Scientist: The target is hydrogenase expression factor HybG from Clostridium: MCLAVPGEVLKISDCRGVVKVGNLKREVFMHLVPEVKIGQYVLIHAGCAIEIIDEKAAKETLEILRKLSDD

The starting antibody Fv, numbered sequentially along each chain, is: VH: QVQLKESGPGLVAPSQSLSITCTVSGFSLTDSGVHWVRQPPGKGLEWLGVIWAEDIIVYNSALMSRVSISKDNSKSQVFLKMKSLQTDDTAMYYCARKEYEHWPTDDYIEYWGQGTSVTVSS VL: QAVVTQESALTTSPGETVTLTCRSSTGDEDDLYTINWVQEKPDHLFTGLIGGTSNRLPGVPARFSGSLIGDKAALTITGAQTEDEAIYFCALSSLSYRVFGGGTKLTVL

Co-folded model of the target and the binder:
């Protein structure tokens, strides 16, 4: 089972970046989404940003993940 | 069950190259990164680098001119190559992996191989 | 490169609570990194204990816990056992970076 989580891009340097996932900041590899910009949202899988998504999609995905962690 | 097993040459002469193979089972290299770590006799651990599932390779900056990591996903093998060996490269060499089914931004090493001894001597 | 500092040795007794510490030199970027804890027993037997600073890994006894205490990460063994005599390494970790501390030799007498 592969789980992808959304994050907001805070910082980009070369093929790496920093994303915000909830209240956490984490390093992420950006080589699969070279066009990404600060402020965009990405799906993160296995430490890599795999897809740029819009803010609405990111919030919907987070809501699903929160429900999966409940009862 | 997750297993990693290192296989290397044992004894290497100074200035020669080292090749170690890590054979893995119980997980796919397309789903998990594999780290290389060494421990010189009586000393602590030194991280050499990692190859991630998406073929991203990161090296310890102090060693990156001499270290090369690669893999063959279909053979479940990860390779460490190190050139220009000197006697202070004598160490136990390990491959290890992080638990992949967990939160994808967490980075920890859970499973370690048994290690392979490499002695660099004339 | 960061410097990761651990006590070189600690002594405890069975049943006592002991805390091993781990301090990093990374400064303001500490929230990007986590601390991993690894146990080394004789014959180079390495076992992961704690990931993500505080997450006990599967199969690790409940007496082991990870936390932050002030500016240090800590591994606490509540009710130490004789089999806990080992060398404990912490590692400052991210997806692209890993630096181990020098290791703490824990003696249980």
């Amino acid at each position: 089972m592969c789980l992808a989580v959304p994050g907001e891009v805070l910082k980009i340097s070369d093929c790496r970046g920093v994303v915000k996932v909830g209240n956490l900041k984490r390093e992420v590899f950006m080589h699969l989404v070279p066009e990404v910009k600060i402020g965009q949202y990405v799906l993160i899988h296995a430490g890599c940003a795999i897809e740029i998504i819009d803010e609405k999609a990111a919030k919907e995905t987070l809501e699903i993940l929160r429900k999966l962690s409940d009862d | 069950q997750v297993q990693l097993k290192e296989s290397g040459p044992g004894l290497v002469a100074p200035s020669q190259s080292l090749s170690i193979t890590c054979t893995v089972s119980g997980f796919s290299l397309t789903d998990s990164g594999v780290h290389w770590v060494r421990q010189p006799p009586g000393k602590g651990l030194e991280w050499l680098g990692v190859i991630w599932a998406e073929d991203i390779i990161v090296y310890n900056s102090a060693l990156m001119s001499r270290v090369s990591i690669s893999k063959d996903n279909s053979k479940s093998q990860v390779f460490l190559k190190m050139k220009s060996l000197q006697t202070d490269d004598t160490a136990m060499y390990y491959c290890a992996r992080k638990e992949y089914e967990h939160w994808p931004t967490d980075d920890y090493i859970e499973y370690w191989g048994q290690g392979t001894s490499v002695t660099v001597s004339s | 490169q960061a410097v990761v500092t651990q006590e070189s040795a600690l002594t405890t007794s069975p049943g006592e609570t002991v805390t091993l510490t781990c301090r990093s030199s990374t400064g303001d970027e500490d929230d990007l990194y986590t601390i991993n804890w690894v146990q080394e027993k004789p014959d180079h037997l390495f076992t992961g204990l704690i990931g993500g600073t505080s997450n006990r890994l599967p199969g690790v006894p409940a007496r082991f816990s990870g936390s932050l205490i002030g500016d240090k990460a800590a591994l606490t063994i509540t009710g130490a056992q004789t089999e806990d005599e080992a060398i404990y390494f912490c590692a400052l970790s991210s997806l692209s970076y890993r630096v181990f501390g020098g290791g703490t030799k824990l003696t249980v007498l």

Colleague: All structures and binding outcomes here are computed rather than measured.

Scientist: Light Leu32 touches target Val18, Lys25 and Arg26, while light Ser96 hydrogen-bonds to target Glu27 and touches Phe29. Does light L32I + light S96E leave binding unchanged?

Colleague: No, predicted binding drops, and the mutant cannot be placed reliably. The new glutamate may repel target Glu27.

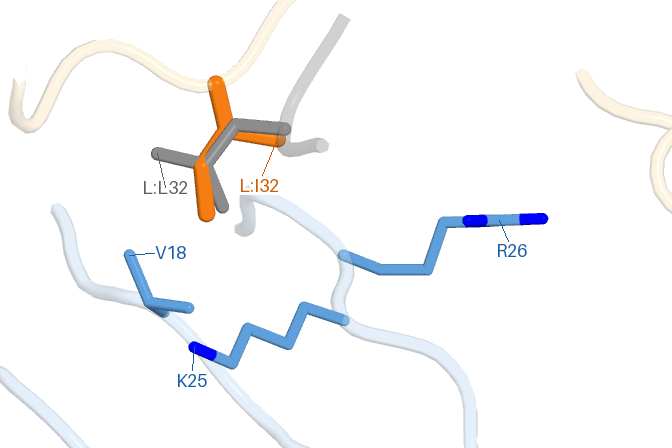
Light L32I, with the old side chain gray, the new one orange, and target Val18, Lys25 and Arg26 blue. Only one of the repeated predictions is pictured each time, with dashes for its possible hydrogen bonds; the description keeps to bonds found in a majority of the models.

Scientist: Heavy Ile56 rests against target Phe29 and His31, and light Ser94 hydrogen-bonds to target Glu27. Would heavy I56N + light S94N beat the running best, still the starting design?

Colleague: Probably not; it is predicted to fall short. Its position is uncertain, but polar asparagine may cover those rings poorly.

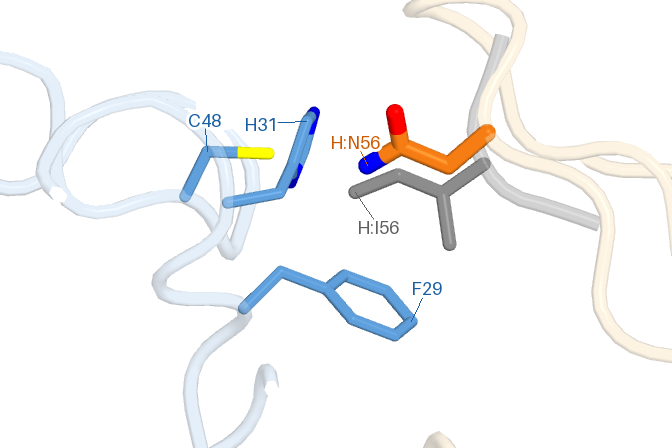
Heavy I56N beside target Phe29, His31 and Cys48.

Scientist: Heavy Tyr100 touches target Ala46. How would heavy Y100V + light S94G fare, changing that same serine?

Colleague: Likely worse, with no dependable binding geometry. Losing both an aromatic surface and the serine hydroxyl may leave too little to hold the target.

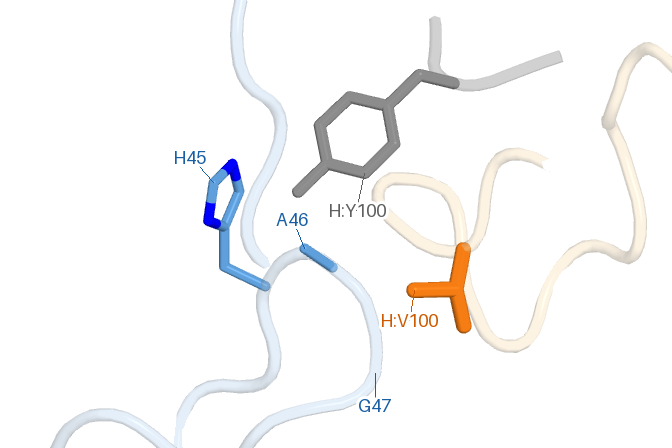
Heavy Y100V, overlaid on the earlier pose, near target His45, Ala46 and Gly47.

Scientist: Heavy Val58 touches target Phe29. Does heavy V58L + light L32Y + light S94N, which also revisits the contacts around target Lys25 to Glu27, alter binding?

Colleague: Predicted binding falls. No trustworthy arrangement emerges, so crowding by the larger side chains is only a guess.

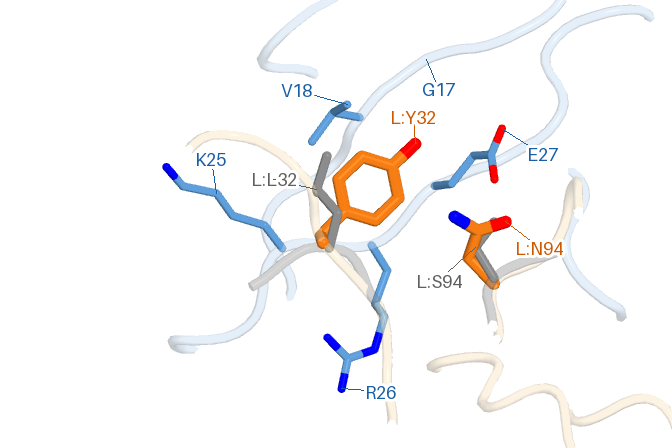
Light L32Y + light S94N, overlaid on the earlier pose, near target Val18, Lys25, Arg26 and Glu27.

Scientist: Heavy Asp106 has no stable contact, whereas light Leu95 meets target Glu27, Phe29 and Gly47. Would heavy D106G + light L95P beat the running best?

Colleague: Probably not; it is modelled as weaker and has no reliable placement. Glycine loosens a backbone and proline constrains it, so either could distort its loop.

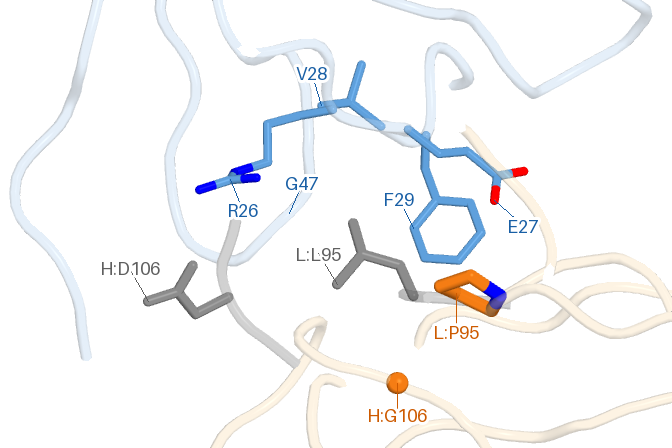
Light L95P + heavy D106G with target Arg26, Glu27, Phe29 and Gly47.

Scientist: Heavy Glu54 touches target Cys48, heavy His102 has no steady partner, and heavy Thr105 grazes target Arg26 and Ile44. How would heavy E54F + heavy H102F + heavy T105L fare?

Colleague: Likely better, and it becomes the running best. Heavy Phe54 meets target Leu32, His45, Cys48 and Ile50, heavy Phe102 reaches target Leu3 and Leu65, and heavy Leu105 settles against target Ile44. Burying these largely nonpolar surfaces probably helps, though no single substitution can take the credit.

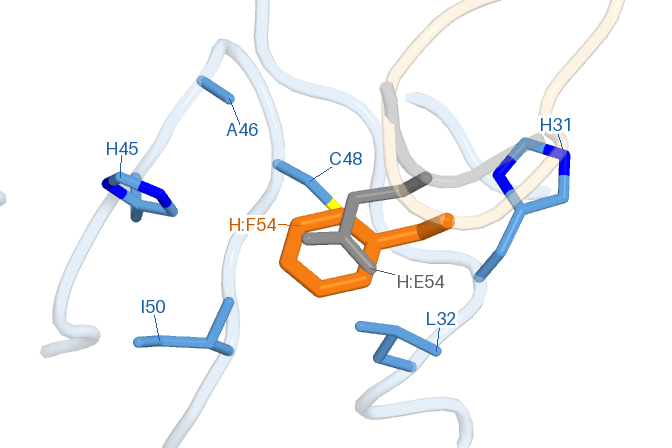
Heavy E54F among target Leu32, His45, Cys48 and Ile50.

Scientist: Heavy Phe102 now covers those leucines, and light Ser96 hydrogen-bonds to target Arg16 and Glu27. Does heavy F102I + light S96P leave binding unchanged?

Colleague: No, computed binding goes down. Heavy Ile102 keeps target Leu3 but trades Leu65 for Val5, and light Pro96 retains only target Phe29. Proline cannot donate hydrogen bonds, which may outweigh contacts gained elsewhere.

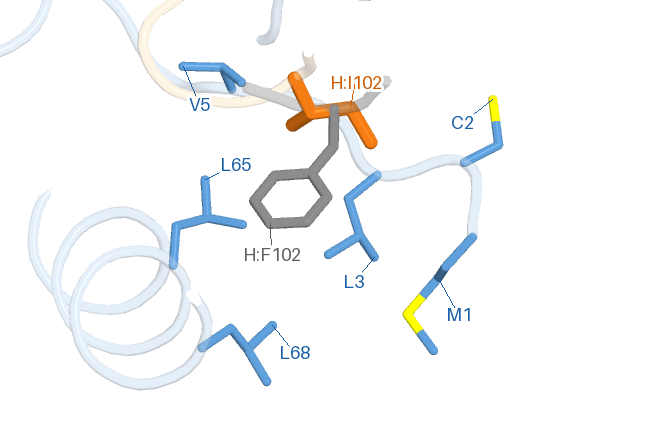
Heavy F102I near target Leu3, Val5 and Leu65.

Scientist: Heavy Phe54 occupies the patch around target Cys48, heavy Leu105 touches target Ile44, and the light Leu95 backbone bonds to target Glu27. Would heavy F54W + heavy L105Y + light L95Y come out ahead?

Colleague: Probably not; it is expected to fall short. Heavy Tyr105 adds target Val5 and Arg26, but heavy Trp54 loses target His45, and light Tyr95 loses the backbone bond and target Val28. The bulkier side chains may fit less well.

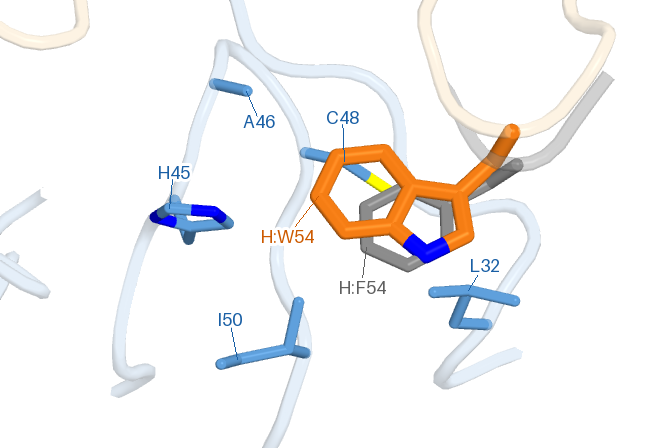
Heavy F54W beside target Leu32, His45, Cys48 and Ile50.

Scientist: Neither heavy Pro104 nor heavy Asp107 consistently contacts the target. How would heavy P104L + heavy D107S compare?

Colleague: Likely on par, so the running best stays. The heavy Leu104 backbone bonds to target Arg26, heavy Ser107 remains unengaged, and neighboring contacts rearrange, apparently without net benefit.

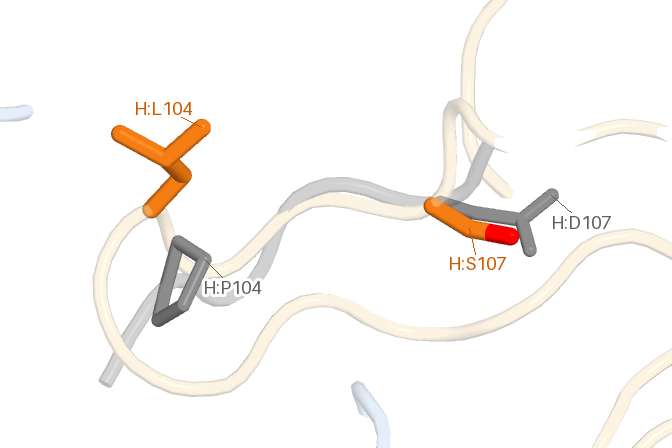
Heavy P104L + heavy D107S, with no target residue near enough to draw.

Scientist: Light Leu32 still lies against target Val18, Lys25 and Arg26, and light Ser96 links target Arg16 and Glu27. Does light L32R + light S96D leave binding unchanged?

Colleague: No, predicted binding declines. Light Arg32 finds no lasting contact, perhaps repelled by the positive target residues. Light Asp96 forms a salt bridge with target Arg16 but sits near the like charge of Glu27, which also loses its bond to light Ser94.

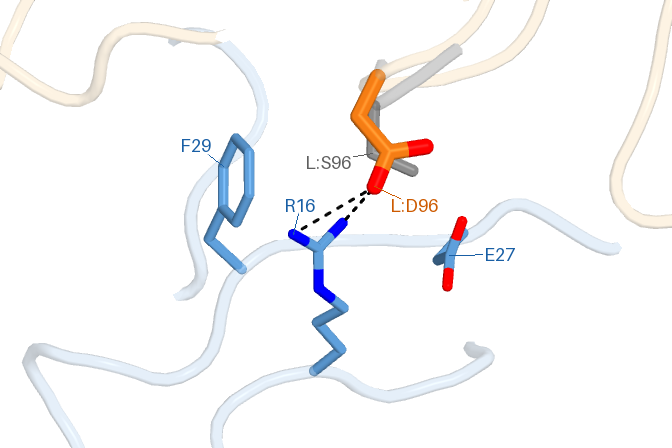
Light S96D with target Arg16, Glu27 and Phe29.

Scientist: Light Ser94 and Ser96 both hydrogen-bond to target Glu27. Would light S94D + light S96D beat the running best?

Colleague: Probably not; modelled binding is weaker. The aspartates form salt bridges with target Lys11 and Arg16, respectively, but the binder shifts and heavy Phe54 leaves target Leu32, His45 and Ile50. The new charge pairs seem not to repay that displacement.

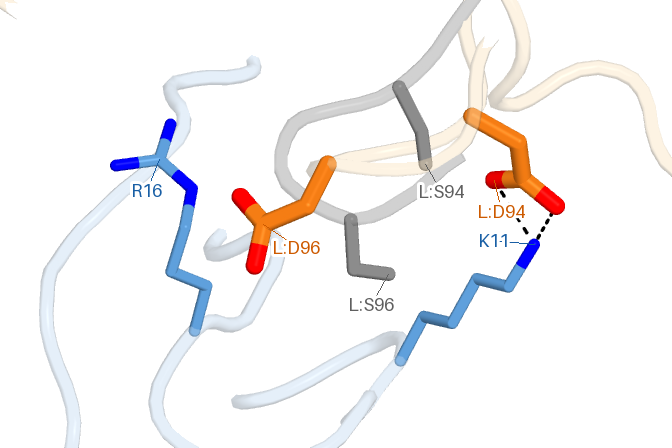
Light S96D + light S94D near target Lys11 and Arg16, with the old binder overlaid on the new pose.

Scientist: Heavy Ile56 touches target Phe29, His31 and Cys48. How would heavy I56V + light S96N fare, again replacing the serine between target Arg16 and Glu27?

Colleague: Likely worse. Heavy Val56 misses target Cys48, light Asn96 engages only target Arg16, and light Ser94 loses target Glu27. Valine may be too short, and asparagine too large for this hydrogen-bond network.

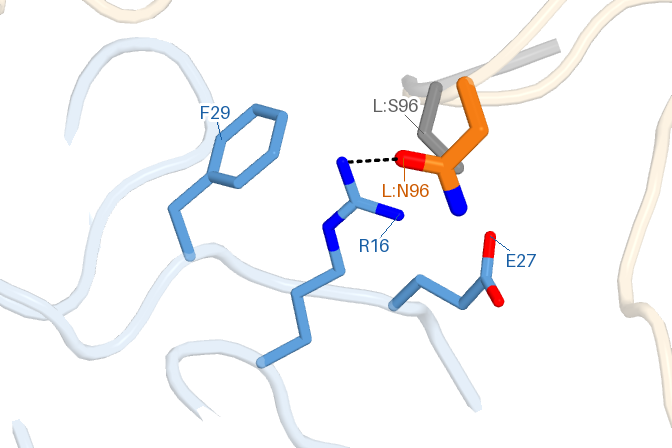
Light S96N beside target Arg16, Glu27 and Phe29.

Scientist: Heavy Asp106 now makes a salt bridge with target Arg26, and light Asp31 skims target Lys25 and Arg26. Does heavy D106L + light D31Q leave binding unchanged?

Colleague: No, predicted binding goes up, and both are carried forward. The new residues only brush the target and that salt bridge is gone, so their own contacts don't explain it. The loops may settle better: heavy Phe102 gains target Val5, the heavy Pro104 backbone bonds to target Arg26, and light Asp30 pairs with target Lys11.

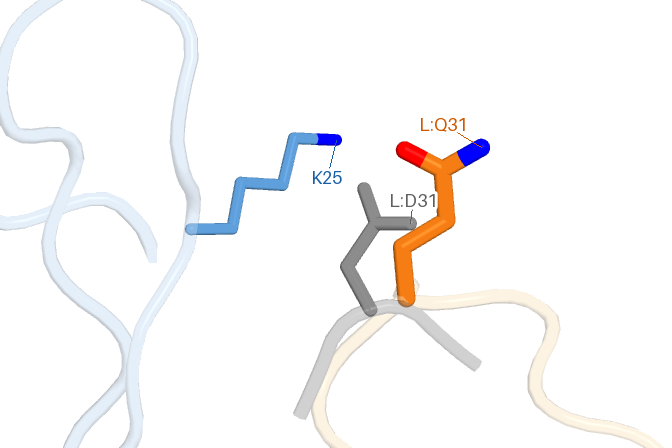
Light D31Q near target Lys25.

Scientist: Heavy Leu105 now contacts target Val5, Val21, Arg26 and Ile44, while light Leu32 keeps its original partners. Would heavy L105M + light L32M beat the running best?

Colleague: Probably not; it is predicted to bind less well. Heavy Met105 preserves the same contacts, but light Met32 abandons target Val18, Lys25 and Arg26 for Glu27. Flexible methionine may hold these surfaces less firmly than branched leucine.

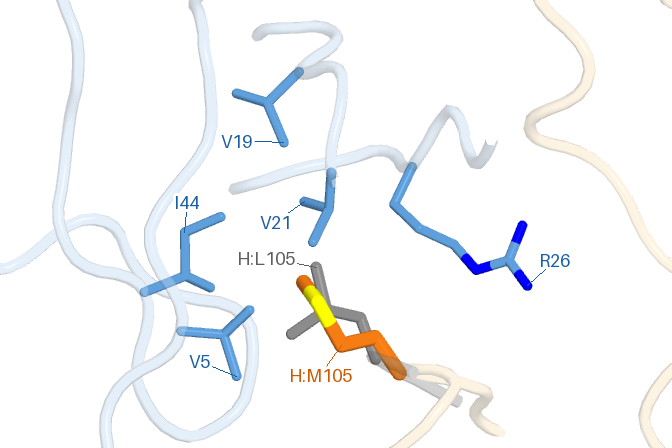
Heavy L105M among target Val5, Val21, Arg26 and Ile44.

Scientist: Heavy Ala53 just reaches target Ala46, and heavy Lys98 has no persistent contact. How would heavy A53L + heavy K98D fare?

Colleague: Likely better, making it the running best. Heavy Leu53 merely grazes target His45 and Ala46, and heavy Asp98 stays unengaged, so the effect is presumably indirect. Heavy Trp52 gains a hydrogen bond to the target Ala46 backbone, heavy Trp103 meets target Leu24, and heavy Leu106 leans on target Arg26, although some other contacts disappear.

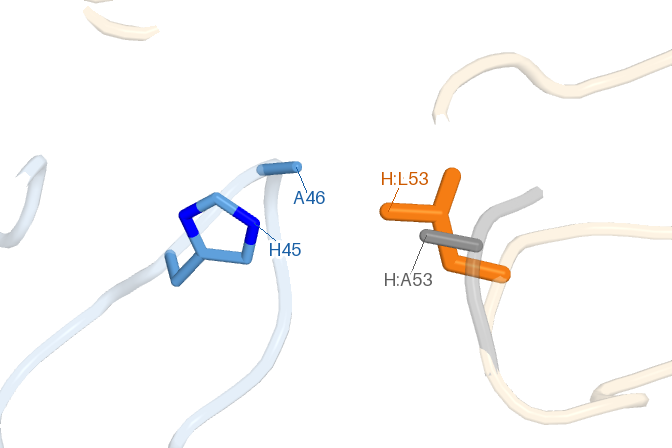
Heavy A53L beside target His45 and Ala46.

Scientist: Heavy Phe54 touches target Leu32, Cys48 and Ile50, and heavy Leu105 holds target Val5, Val21 and Arg26. Does heavy F54Y + heavy L105V leave binding unchanged?

Colleague: No, predicted binding falls sharply. Heavy Tyr54 keeps those contacts and adds a hydrogen bond to target His45, but heavy Val105 loses its hold, including a backbone bond to target Arg26. Valine may be too short, though a cost from burying the tyrosine hydroxyl cannot be excluded.

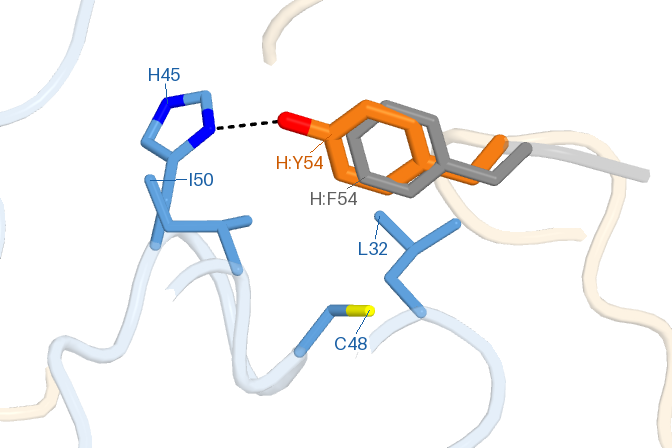
Heavy F54Y with target Leu32, His45, Cys48 and Ile50.

Scientist: Heavy Tyr100 covers target Ala46 and Gly47, and light Ser96 engages target Arg16, Glu27 and Phe29. Would heavy Y100L + light S96G beat the running best?

Colleague: Probably not; computed binding is weaker. Heavy Leu100 keeps only target Ala46, while light Gly96 loses the hydrogen bonds, as does light Leu95. The flat ring and the small hydroxyl may both matter.

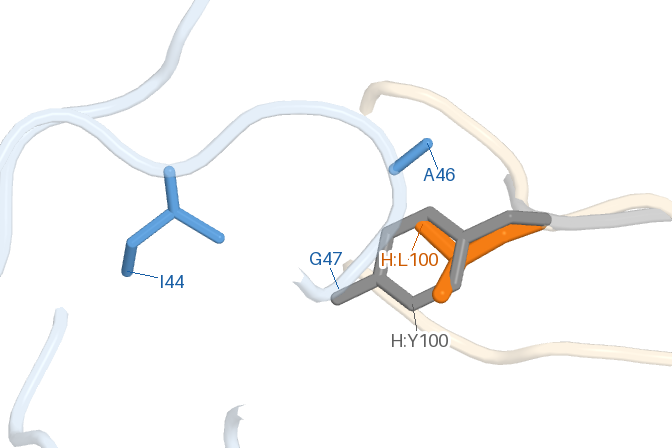
Heavy Y100L near target Ile44, Ala46 and Gly47.

Scientist: Which design is best overall?

Colleague: The one carrying heavy A53L + E54F + K98D + H102F + T105L + D106L and light D31Q, predicted to bind far better than the start: VH: QVQLKESGPGLVAPSQSLSITCTVSGFSLTDSGVHWVRQPPGKGLEWLGVIWLFDIIVYNSALMSRVSISKDNSKSQVFLKMKSLQTDDTAMYYCARDEYEFWPLLDYIEYWGQGTSVTVSS VL: QAVVTQESALTTSPGETVTLTCRSSTGDEDQLYTINWVQEKPDHLFTGLIGGTSNRLPGVPARFSGSLIGDKAALTITGAQTEDEAIYFCALSSLSYRVFGGGTKLTVL

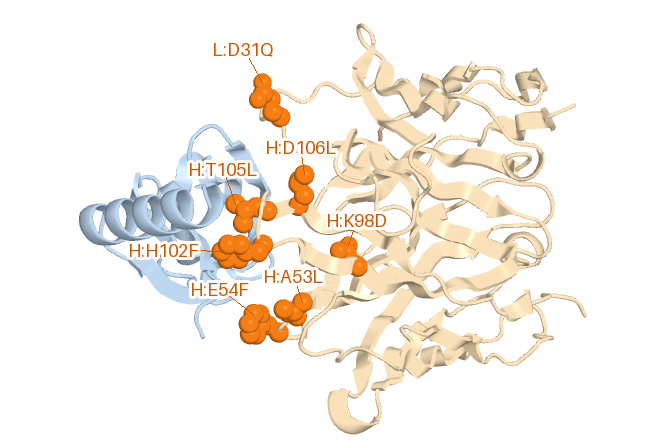
The final complex, with the target pale blue, the binder pale orange, and side chains that differ from the start as orange spheres.

Scientist: What does this target want from a binder?

Colleague: The predictions favor well-fitted hydrophobic side chains on the heavy chain. Heavy Phe54 covers target Leu32, Cys48 and Ile50, heavy Phe102 covers target Leu3 to Val5 and Leu65, and heavy Leu105 meets target Val5, Val21 and Arg26. Heavy Trp52, Ile56 and Val58 surround target Phe29, while heavy Tyr100 and Trp103 add aromatic surface. Positions at the edge of the interface may help indirectly.

On the light chain, they favor leucines at 32 and 95, Asp30 opposite target Lys11, and small neutral serines at 94 and 96 to hydrogen-bond with target Glu27. They disfavor acids near that glutamate, glycine or proline in that light loop, and resizing hydrophobic residues that already fit, and a new salt bridge alone is no sign of improvement. Because every mutant combines substitutions, these preferences for individual positions remain inferences.